Substitutions in a Nanobody Directed at a PIN Domain Nuclease

The target is a PIN domain nuclease from Bacteroidota: MEIICLDTSVLVEYYRSKDKSKSFWFALSMKYQFNIPAVVKYEILRGDKKKDKFWINIFEYISILPFDTECAEIASEIYQLLKGKNQLVGSDDIMIAATAKKNKLKIATVNSEHFYRIEGIKIISPKDLNL

The starting binder is a nanobody, and both chains are numbered sequentially from their first residue: QVQLVESGGGLVQAGGSLRLSCAASERIHKFRYVGWFRQAPGKEREFVAAINILIIYTDYADSVKGRFTISRDNNKNTISLQMNSLKPEDTAVYYCAASDKQSKTFDADDAEHWGQGTQVTVSS

Co-folded model of the target and the binder:
Amino acid sequence: MEIICLDTSVLVEYYRSKDKSKSFWFALSMKYQFNIPAVVKYEILRGDKKKDKFWINIFEYISILPFDTECAEIASEIYQLLKGKNQLVGSDDIMIAATAKKNKLKIATVNSEHFYRIEGIKIISPKDLNL
Amino acid sequence: QVQLVESGGGLVQAGGSLRLSCAASERIHKFRYVGWFRQAPGKEREFVAAINILIIYTDYADSVKGRFTISRDNNKNTISLQMNSLKPEDTAVYYCAASDKQSKTFDADDAEHWGQGTQVTVSS
């Protein structure tokens, strides 16, 4: 099965869902396997004051992709291109995109507007699964 | 090759609680689903509860919703079933089962591995 990157929005949407069987991540799990960029783990944990066992379980089971030196170079290239077009997005989104690009993985996100302007990256949105 | 071993069964009065455990001989992350089925004398085996290991999704039979809780123990290679507010109709042999089939539900026909079962008896 194809491996893809999870953006923070996918995991948070799942966490907050009342009926998880109708969530985007549930639908993705029928077709894909997953990696989580380290920046996504950071974004989730900085907001997890309760230290929910749900996140502990997720991060023990799903592989975390490091943000290494090569990711930093790719992130800088993305930043320069977006800035030159007056289309900057958040720093965390740039680093997530760089991690996916380095590993040649698609990004699953519910916020496709954060990523669609970044060249060389393919996105999976709920619309792509008819959600 | 894969062994599933249930424990925690026994005799309990109605309204009481039991906690079942299922220990696996291999890492449980190799499976898509791990869950519990039960069979009372003269009845067909029925679904009780399951957990999708990958996404930590839990599902329950309607007859046990709100009373039973399935969970994964992070420090042990086990799946647990906490059974509260037990009724005489919960009396059955409880089986742990596992499957690596990707599906929306955990069906008995998809289970590739079964435990030997543990007896739960609920007296009135």

Every structure and outcome below is a prediction model's view of the interface, not a laboratory result, so whether any of these designs binds is unknown.

1. The first mutant was I56Y/D100Y. In the parent, the binder's Ile56, in CDR2, packed on the target's Asn57 and Ile58, while Asp100, in CDR3, had no steady contact with the target. The modelled interface improved greatly, and both substitutions were carried into the new parent. Tyr56 now packed on the target's Phe54 and Asn57, whereas Tyr100 still had no steady contact. Nearby, the binder's Gln102 left the target's Met1 and settled on Ser29 and Met30, with a hydrogen bond to Ser29. An aromatic ring beside Phe54 probably suits this patch, although the two substitutions were not separated.

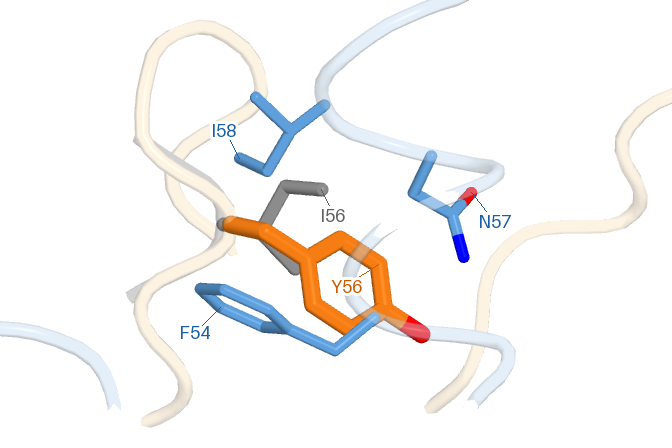
Close-up of I56Y, with the old side chain in gray, the new one in orange and the target's Phe54, Asn57 and Ile58 in blue. Here and below, any dashes link polar atoms that lie close in one sampled model; a bond that most other predictions lack is treated as absent in the text.

2. I55W/K104I altered two binder residues that met the same part of the target. Ile55, in CDR2, packed on Tyr14, Trp25, Phe26 and Ser29, and its backbone hydrogen-bonded to Tyr14; Lys104, in CDR3, packed on Phe26. The mutant was strongly disfavored by the calculation, and the parent was kept. No dependable placement was predicted for it, so its new contacts cannot be described. Tryptophan is much larger than isoleucine and may not have fitted among the four target residues around position 55.

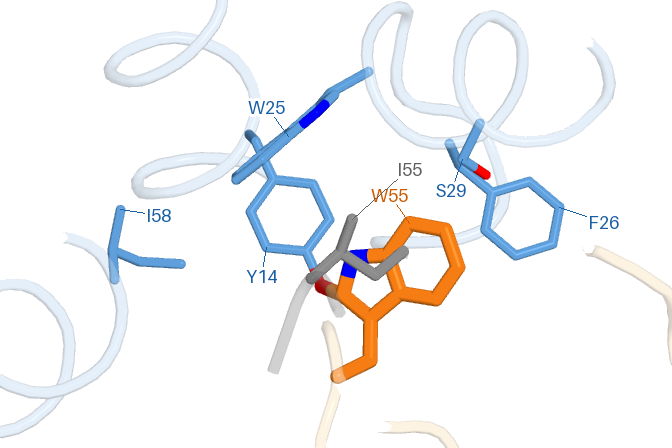
Close-up of I55W, with the target's Tyr14, Trp25, Phe26, Ser29 and Ile58.

3. In I55T/Y57M, both substitutions fell in CDR2. Ile55 had the contacts just described, and the binder's Tyr57 packed on the target's Lys20, Ser21 and Phe26. The pair was predicted to destabilize the complex severely, so neither substitution was retained. The model could not place this mutant reliably either. Threonine is smaller and more polar than isoleucine, which probably weakened packing against the target's aromatic residues, but the share due to Met57 is unknown.

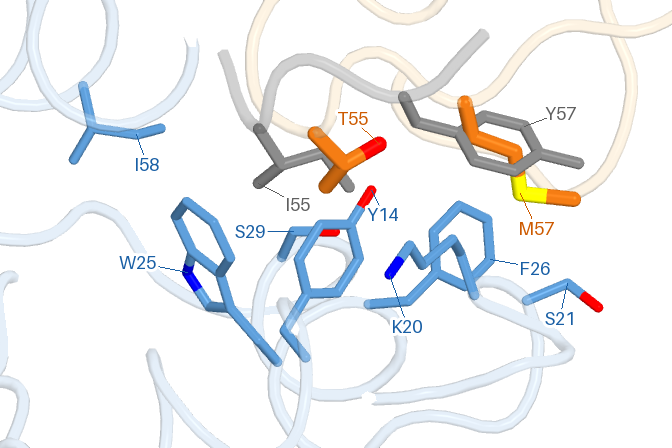
Close-up of I55T and Y57M, with the target's Tyr14, Lys20, Ser21, Trp25, Phe26, Ser29 and Ile58.

4. Y56R/Y57F replaced neighboring tyrosines of CDR2. Tyr56 packed on the target's Phe54 and Asn57, and Tyr57 on Lys20, Ser21 and Phe26. The combination was expected to hurt badly, and the parent stood. Its predicted pose was too uncertain for contacts to be read. One plausible reason is that arginine put a charge where an aromatic ring had rested against Phe54. Phe57 kept its ring and lost only the hydroxyl, but its own effect was not isolated.

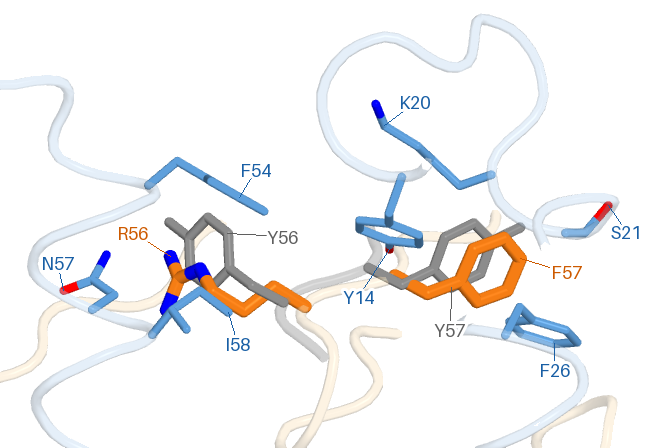
Close-up of Y57F and Y56R, with the target's Tyr14, Lys20, Ser21, Phe26, Phe54, Asn57 and Ile58.

5. H29I/Y56R joined a CDR1 substitution to one in CDR2. The binder's His29 packed on the target's Tyr61, and Tyr56 covered Phe54 and Asn57. By the calculation this mutant was far inferior to the parent, which remained in place. Without a trustworthy pose, the fate of either contact is unknown. The loss of Tyr56's aromatic surface to a charged side chain is a reasonable suspect, while the effect of Ile29 remains open.

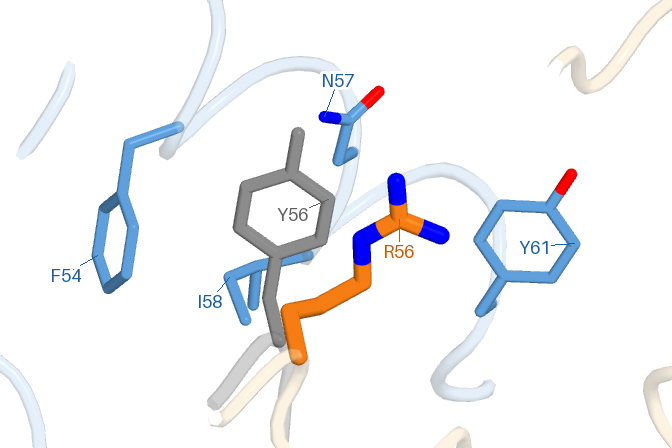
Close-up of Y56R, with the target's Phe54, Asn57, Ile58 and Tyr61.

6. Y56M/Y57I exchanged the same two CDR2 tyrosines for nonpolar residues. Before the change, Tyr56 lay on the target's Phe54 and Asn57, and Tyr57 on Lys20, Ser21 and Phe26. The modelled interface deteriorated sharply, and the substitutions were dropped. The prediction did not settle on a position for the mutant. Neither methionine nor isoleucine has an aromatic ring, so greasiness alone may be a poor substitute for tyrosine here, though the calculation does not say which position mattered more.

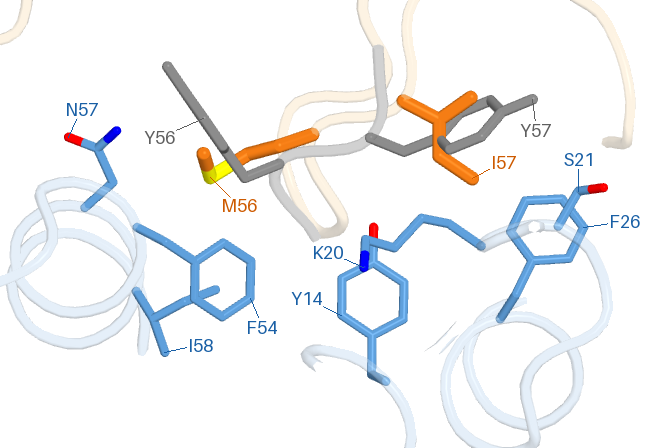
Close-up of Y57I and Y56M, with the target's Tyr14, Lys20, Ser21, Phe26, Phe54, Asn57 and Ile58.

7. H29R/Y56G changed the binder's His29, which packed on the target's Tyr61, and Tyr56, which packed on Phe54 and Asn57. The pair was predicted to be harmful, and the parent was unchanged. Arg29 still packed on Tyr61, and its side chain hydrogen-bonded to the backbone of Glu60 and Tyr61. Gly56, however, had only a faint contact with Tyr14, and Ile55 lost both its packing and its backbone hydrogen bond to that residue. Having no side chain, glycine could not replace tyrosine's packing, which probably outweighed the new bonds at position 29.

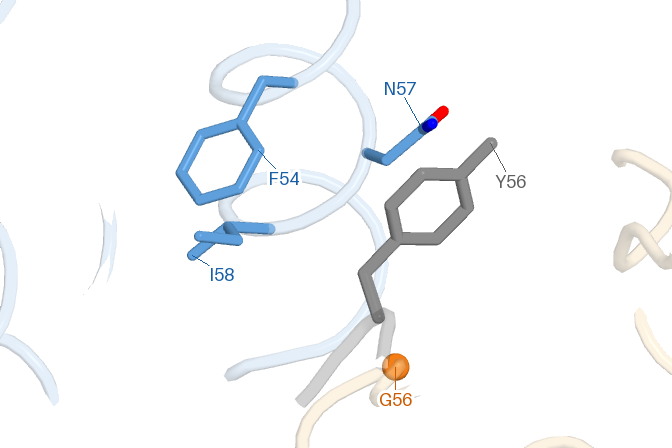
Close-up of Y56G, with the target's Phe54, Asn57 and Ile58.

8. H29L/K104R affected two separate contacts: the binder's His29 packed on the target's Tyr61, and Lys104 on Phe26. This mutant was favored by the calculation and became the parent, with both substitutions kept. Leu29 packed on Glu60 and Tyr61. Arg104 packed on Phe26 and Met30, and its side chain hydrogen-bonded to the backbone of Ser21. Elsewhere, the binder's Arg32 gained a hydrogen bond to Tyr61, and Arg72, in the framework, a salt bridge with Glu60. Arginine keeps lysine's positive charge while offering more ways to hydrogen-bond, which may have helped; Leu29's share is unresolved.

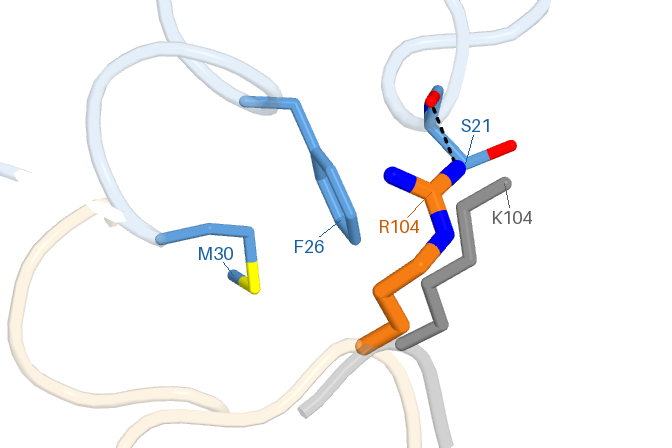
Close-up of K104R, with the target's Ser21, Phe26 and Met30.

9. I53M/Q102R began from the binder's Ile53, in CDR2, which packed on the target's Tyr61, and Gln102, in CDR3, which packed on Ser29 and Met30 and hydrogen-bonded to Ser29. The mutant was expected to hurt, and the parent was retained. Met53 kept only a marginal contact with Tyr61. Arg102 packed on Met1, and its side chain hydrogen-bonded to the backbone of Ser29. The binder's Arg32 exchanged its bond to Tyr61 for one to the backbone of Ser29, and Arg72 lost its salt bridge with Glu60. With contacts both gained and lost, the cause is unclear.

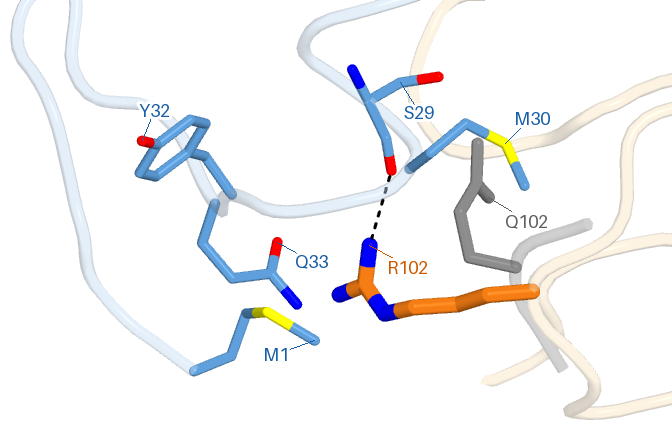
Close-up of Q102R, with the target's Met1, Ser29, Met30, Tyr32 and Gln33.

10. In I53M/A108P, the first residue, Ile53, packed on the target's Tyr61, and the second, Ala108 in CDR3, had no steady contact. The two together were predicted to be harmless, neither raising nor lowering the design appreciably, and the parent was not replaced. Met53 still packed on Tyr61, and Pro108 remained without steady contact. The binder's Arg72 gave up its salt bridge with Glu60 but packed on Asn57 and hydrogen-bonded to its backbone. Methionine and isoleucine are both nonpolar, which may explain why the exchange was tolerated.

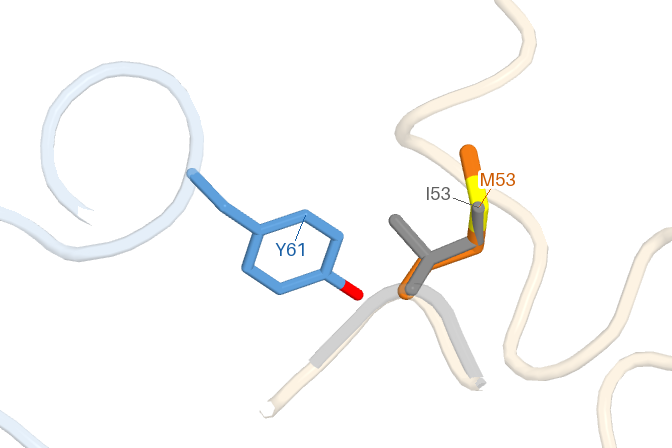
Close-up of I53M, with the target's Tyr61.

11. L54I/Y56G/S103L combined two CDR2 substitutions with one in CDR3. The binder's Leu54 packed on the target's Phe34 and Tyr61, Tyr56 on Phe54 and Asn57, and Ser103 made slight contact with Met30. The calculation strongly disfavored the mutant, and none of the three was kept. Ile54 touched Phe34, Tyr61 and Ile62 only lightly, Gly56 grazed Tyr14, and Leu103 had weak contacts with Phe26 and Met30. Ile55 also lost its backbone hydrogen bond to Tyr14. The missing side chain at position 56 probably contributed, but three simultaneous changes prevent a firm assignment.

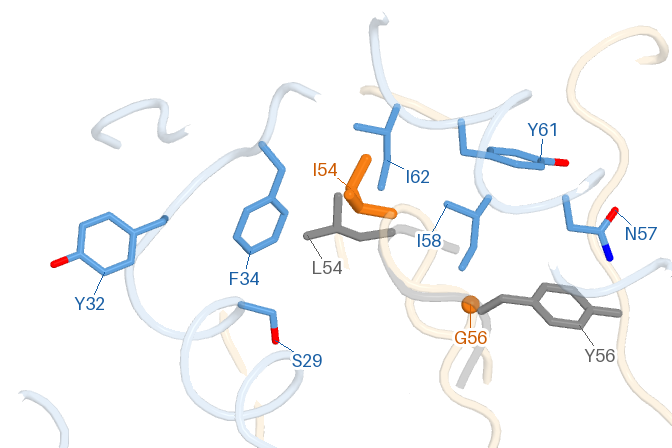
Close-up of L54I and Y56G, with the target's Ser29, Tyr32, Phe34, Asn57, Ile58, Tyr61 and Ile62.

12. L54F/I55V/Y57N changed three contact residues of CDR2. Leu54 packed on the target's Phe34 and Tyr61; Ile55 on Tyr14, Trp25, Phe26 and Ser29, with its backbone bond to Tyr14; and Tyr57 on Lys20, Ser21 and Phe26. A large loss was predicted, and the parent stayed. The mutant had no pose firm enough to interpret. Asparagine is polar and lacks tyrosine's ring, so weaker packing on Phe26 is one possible cause, though Phe54 and Val55 cannot be excluded.

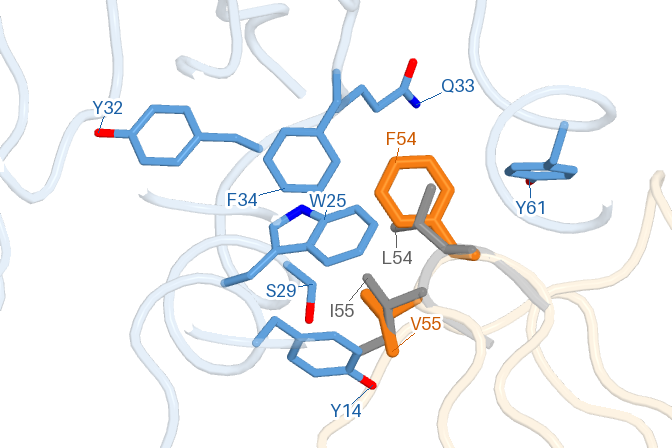
Close-up of L54F and I55V, laid onto the parent's pose, with the target's Tyr14, Trp25, Ser29, Tyr32, Gln33, Phe34 and Tyr61.

13. L29Q/I55G/Q102R spanned all three CDRs. The binder's Leu29 packed on the target's Glu60 and Tyr61, Ile55 on Tyr14, Trp25, Phe26 and Ser29, and Gln102 on Ser29 and Met30. The mutant was predicted to destabilize the complex severely and was set aside. Its placement was unreliable, leaving no contacts to compare. Glycine removed the whole side chain of Ile55, a likely source of damage, but the separate effects of Gln29 and Arg102 cannot be extracted.

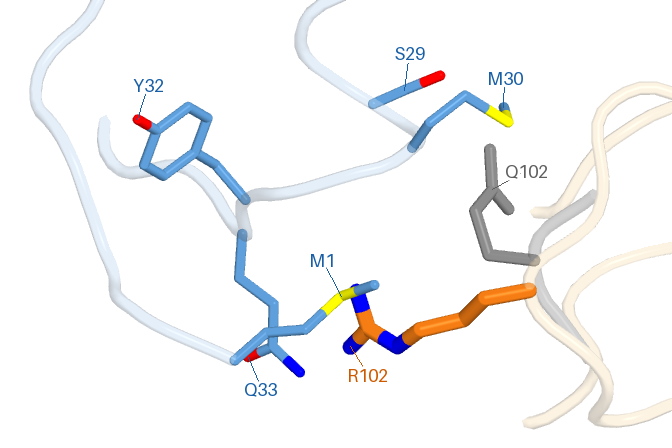
Close-up of Q102R, laid onto the parent's pose, with the target's Met1, Ser29, Met30, Tyr32 and Gln33.

14. Y33W/Q102R paired the binder's Tyr33, a CDR1 residue without steady target contact, with Gln102, which packed on the target's Ser29 and Met30 and hydrogen-bonded to Ser29. The modelled interface deteriorated, and the parent was left as it was. Trp33 gained no steady contact. Arg102 packed on Met1, and its side chain hydrogen-bonded to the backbone of Ser29 and Tyr32. The binder's Arg32 shifted its bond from Tyr61 to the backbone of Ser29. These contacts do not account for the decline.

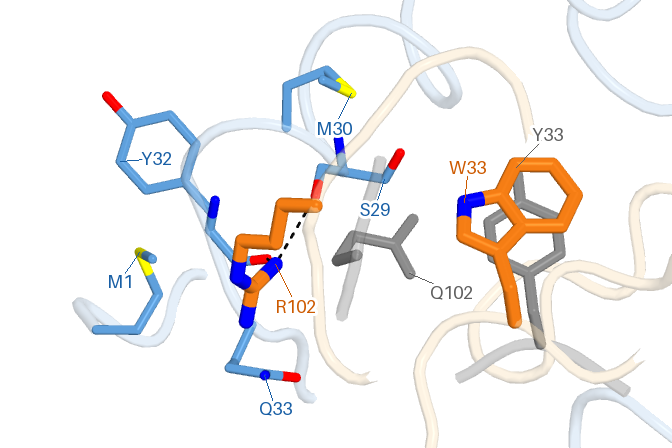
Close-up of Q102R and Y33W, with the target's Met1, Ser29, Met30, Tyr32 and Gln33.

15. L54V/Q102R altered the binder's Leu54, which packed on the target's Phe34 and Tyr61, and Gln102, which had the Ser29 and Met30 contacts noted above. The pair was predicted to be very harmful, and the parent was not changed. Yet Val54 still packed on Phe34 and Tyr61, while Arg102 packed on Met1 and bonded through its side chain to the backbone of Ser29 and Tyr32. The binder's Arg72 lost its salt bridge with Glu60. Nothing in these contacts explains so large a fall.

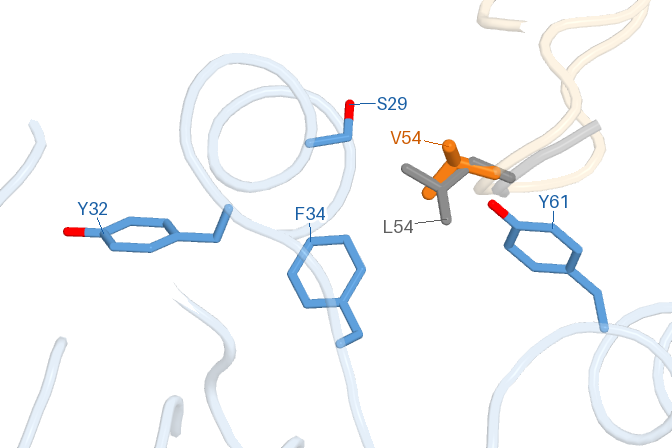
Close-up of L54V, with the target's Ser29, Tyr32, Phe34 and Tyr61.

16. N52L/L54V/Q102R placed a further CDR2 substitution alongside L54V and Q102R. The binder's Asn52 had no steady target contact; Leu54 packed on the target's Phe34 and Tyr61, and Gln102 on Ser29 and Met30. This mutant was predicted to stabilize the complex relative to the parent, and all three substitutions were adopted. Leu52 packed on Phe26, Val54 on Ile62, and Arg102 on Met1, with a side-chain bond to the backbone of Ser29. The binder's Arg32 hydrogen-bonded to Ser29. Since L54V/Q102R alone fared far worse, the calculation credits Leu52 with a rescue in this setting, probably through nonpolar contact with Phe26.

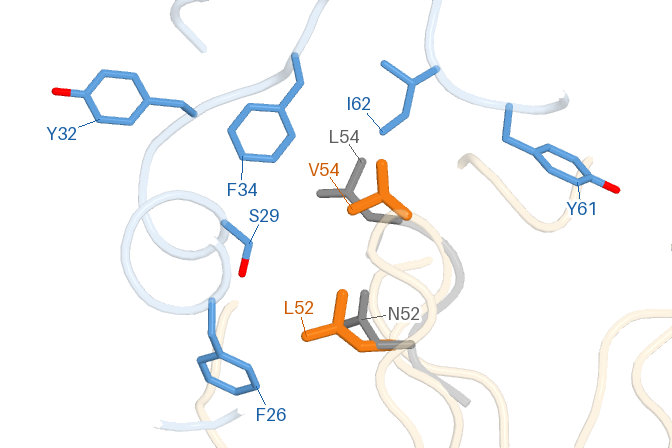
Close-up of L54V and N52L, with the target's Phe26, Ser29, Tyr32, Phe34, Tyr61 and Ile62.

The best design overall was this N52L/L54V/Q102R mutant, predicted to be far better than the starting nanobody. It also carries H29L, I56Y, D100Y and K104R: QVQLVESGGGLVQAGGSLRLSCAASERILKFRYVGWFRQAPGKEREFVAAILIVIYYTDYADSVKGRFTISRDNNKNTISLQMNSLKPEDTAVYYCAASYKRSRTFDADDAEHWGQGTQVTVSS

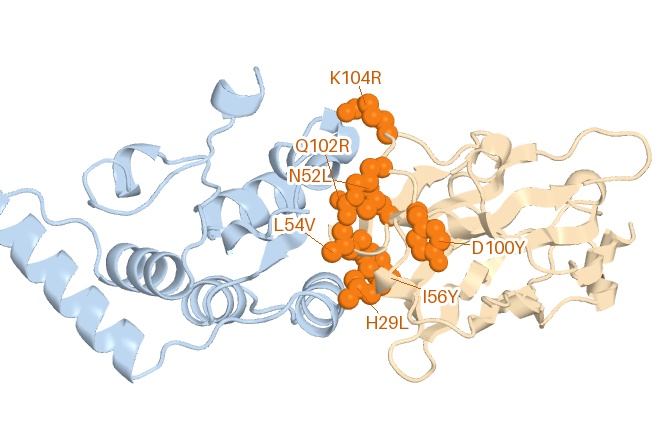
The whole final complex, with the target in pale blue, the binder in pale orange and the side chains that differ from the start as orange spheres.

The predictions favor a binder whose CDR2 presents a closely fitted, largely nonpolar and aromatic surface to this target. Position 55 favors isoleucine, set among the target's Tyr14, Trp25, Phe26 and Ser29; every mutant with tryptophan, threonine, valine or glycine there fared far worse, though always with other changes. Tyrosine is favored at position 56, against Phe54 and Asn57, and at position 57, against Lys20, Ser21 and Phe26. Arginine, methionine and glycine at 56 all appeared in losing mutants, as did phenylalanine, methionine, isoleucine and asparagine at 57.

Position 52 favors leucine, on Phe26, when valine is at 54 and arginine at 102. Those two partners should not be adopted without it: arginine at 102 lost in every mutant that lacked Leu52. Position 53 seems to accept either isoleucine or methionine near Tyr61.

At position 104, a positively charged side chain is favored, with arginine reaching Ser21, Phe26 and Met30; isoleucine appeared only in a failed pair. Leucine at 29, near Tyr61, came in with Arg104, so its own value is uncertain. What to avoid, on these predictions, is loss of the side chain at 55 or 56, a charge at 56, and judging a design by its count of polar bonds: the salt bridge between the binder's Arg72 and the target's Glu60 was absent from the best design.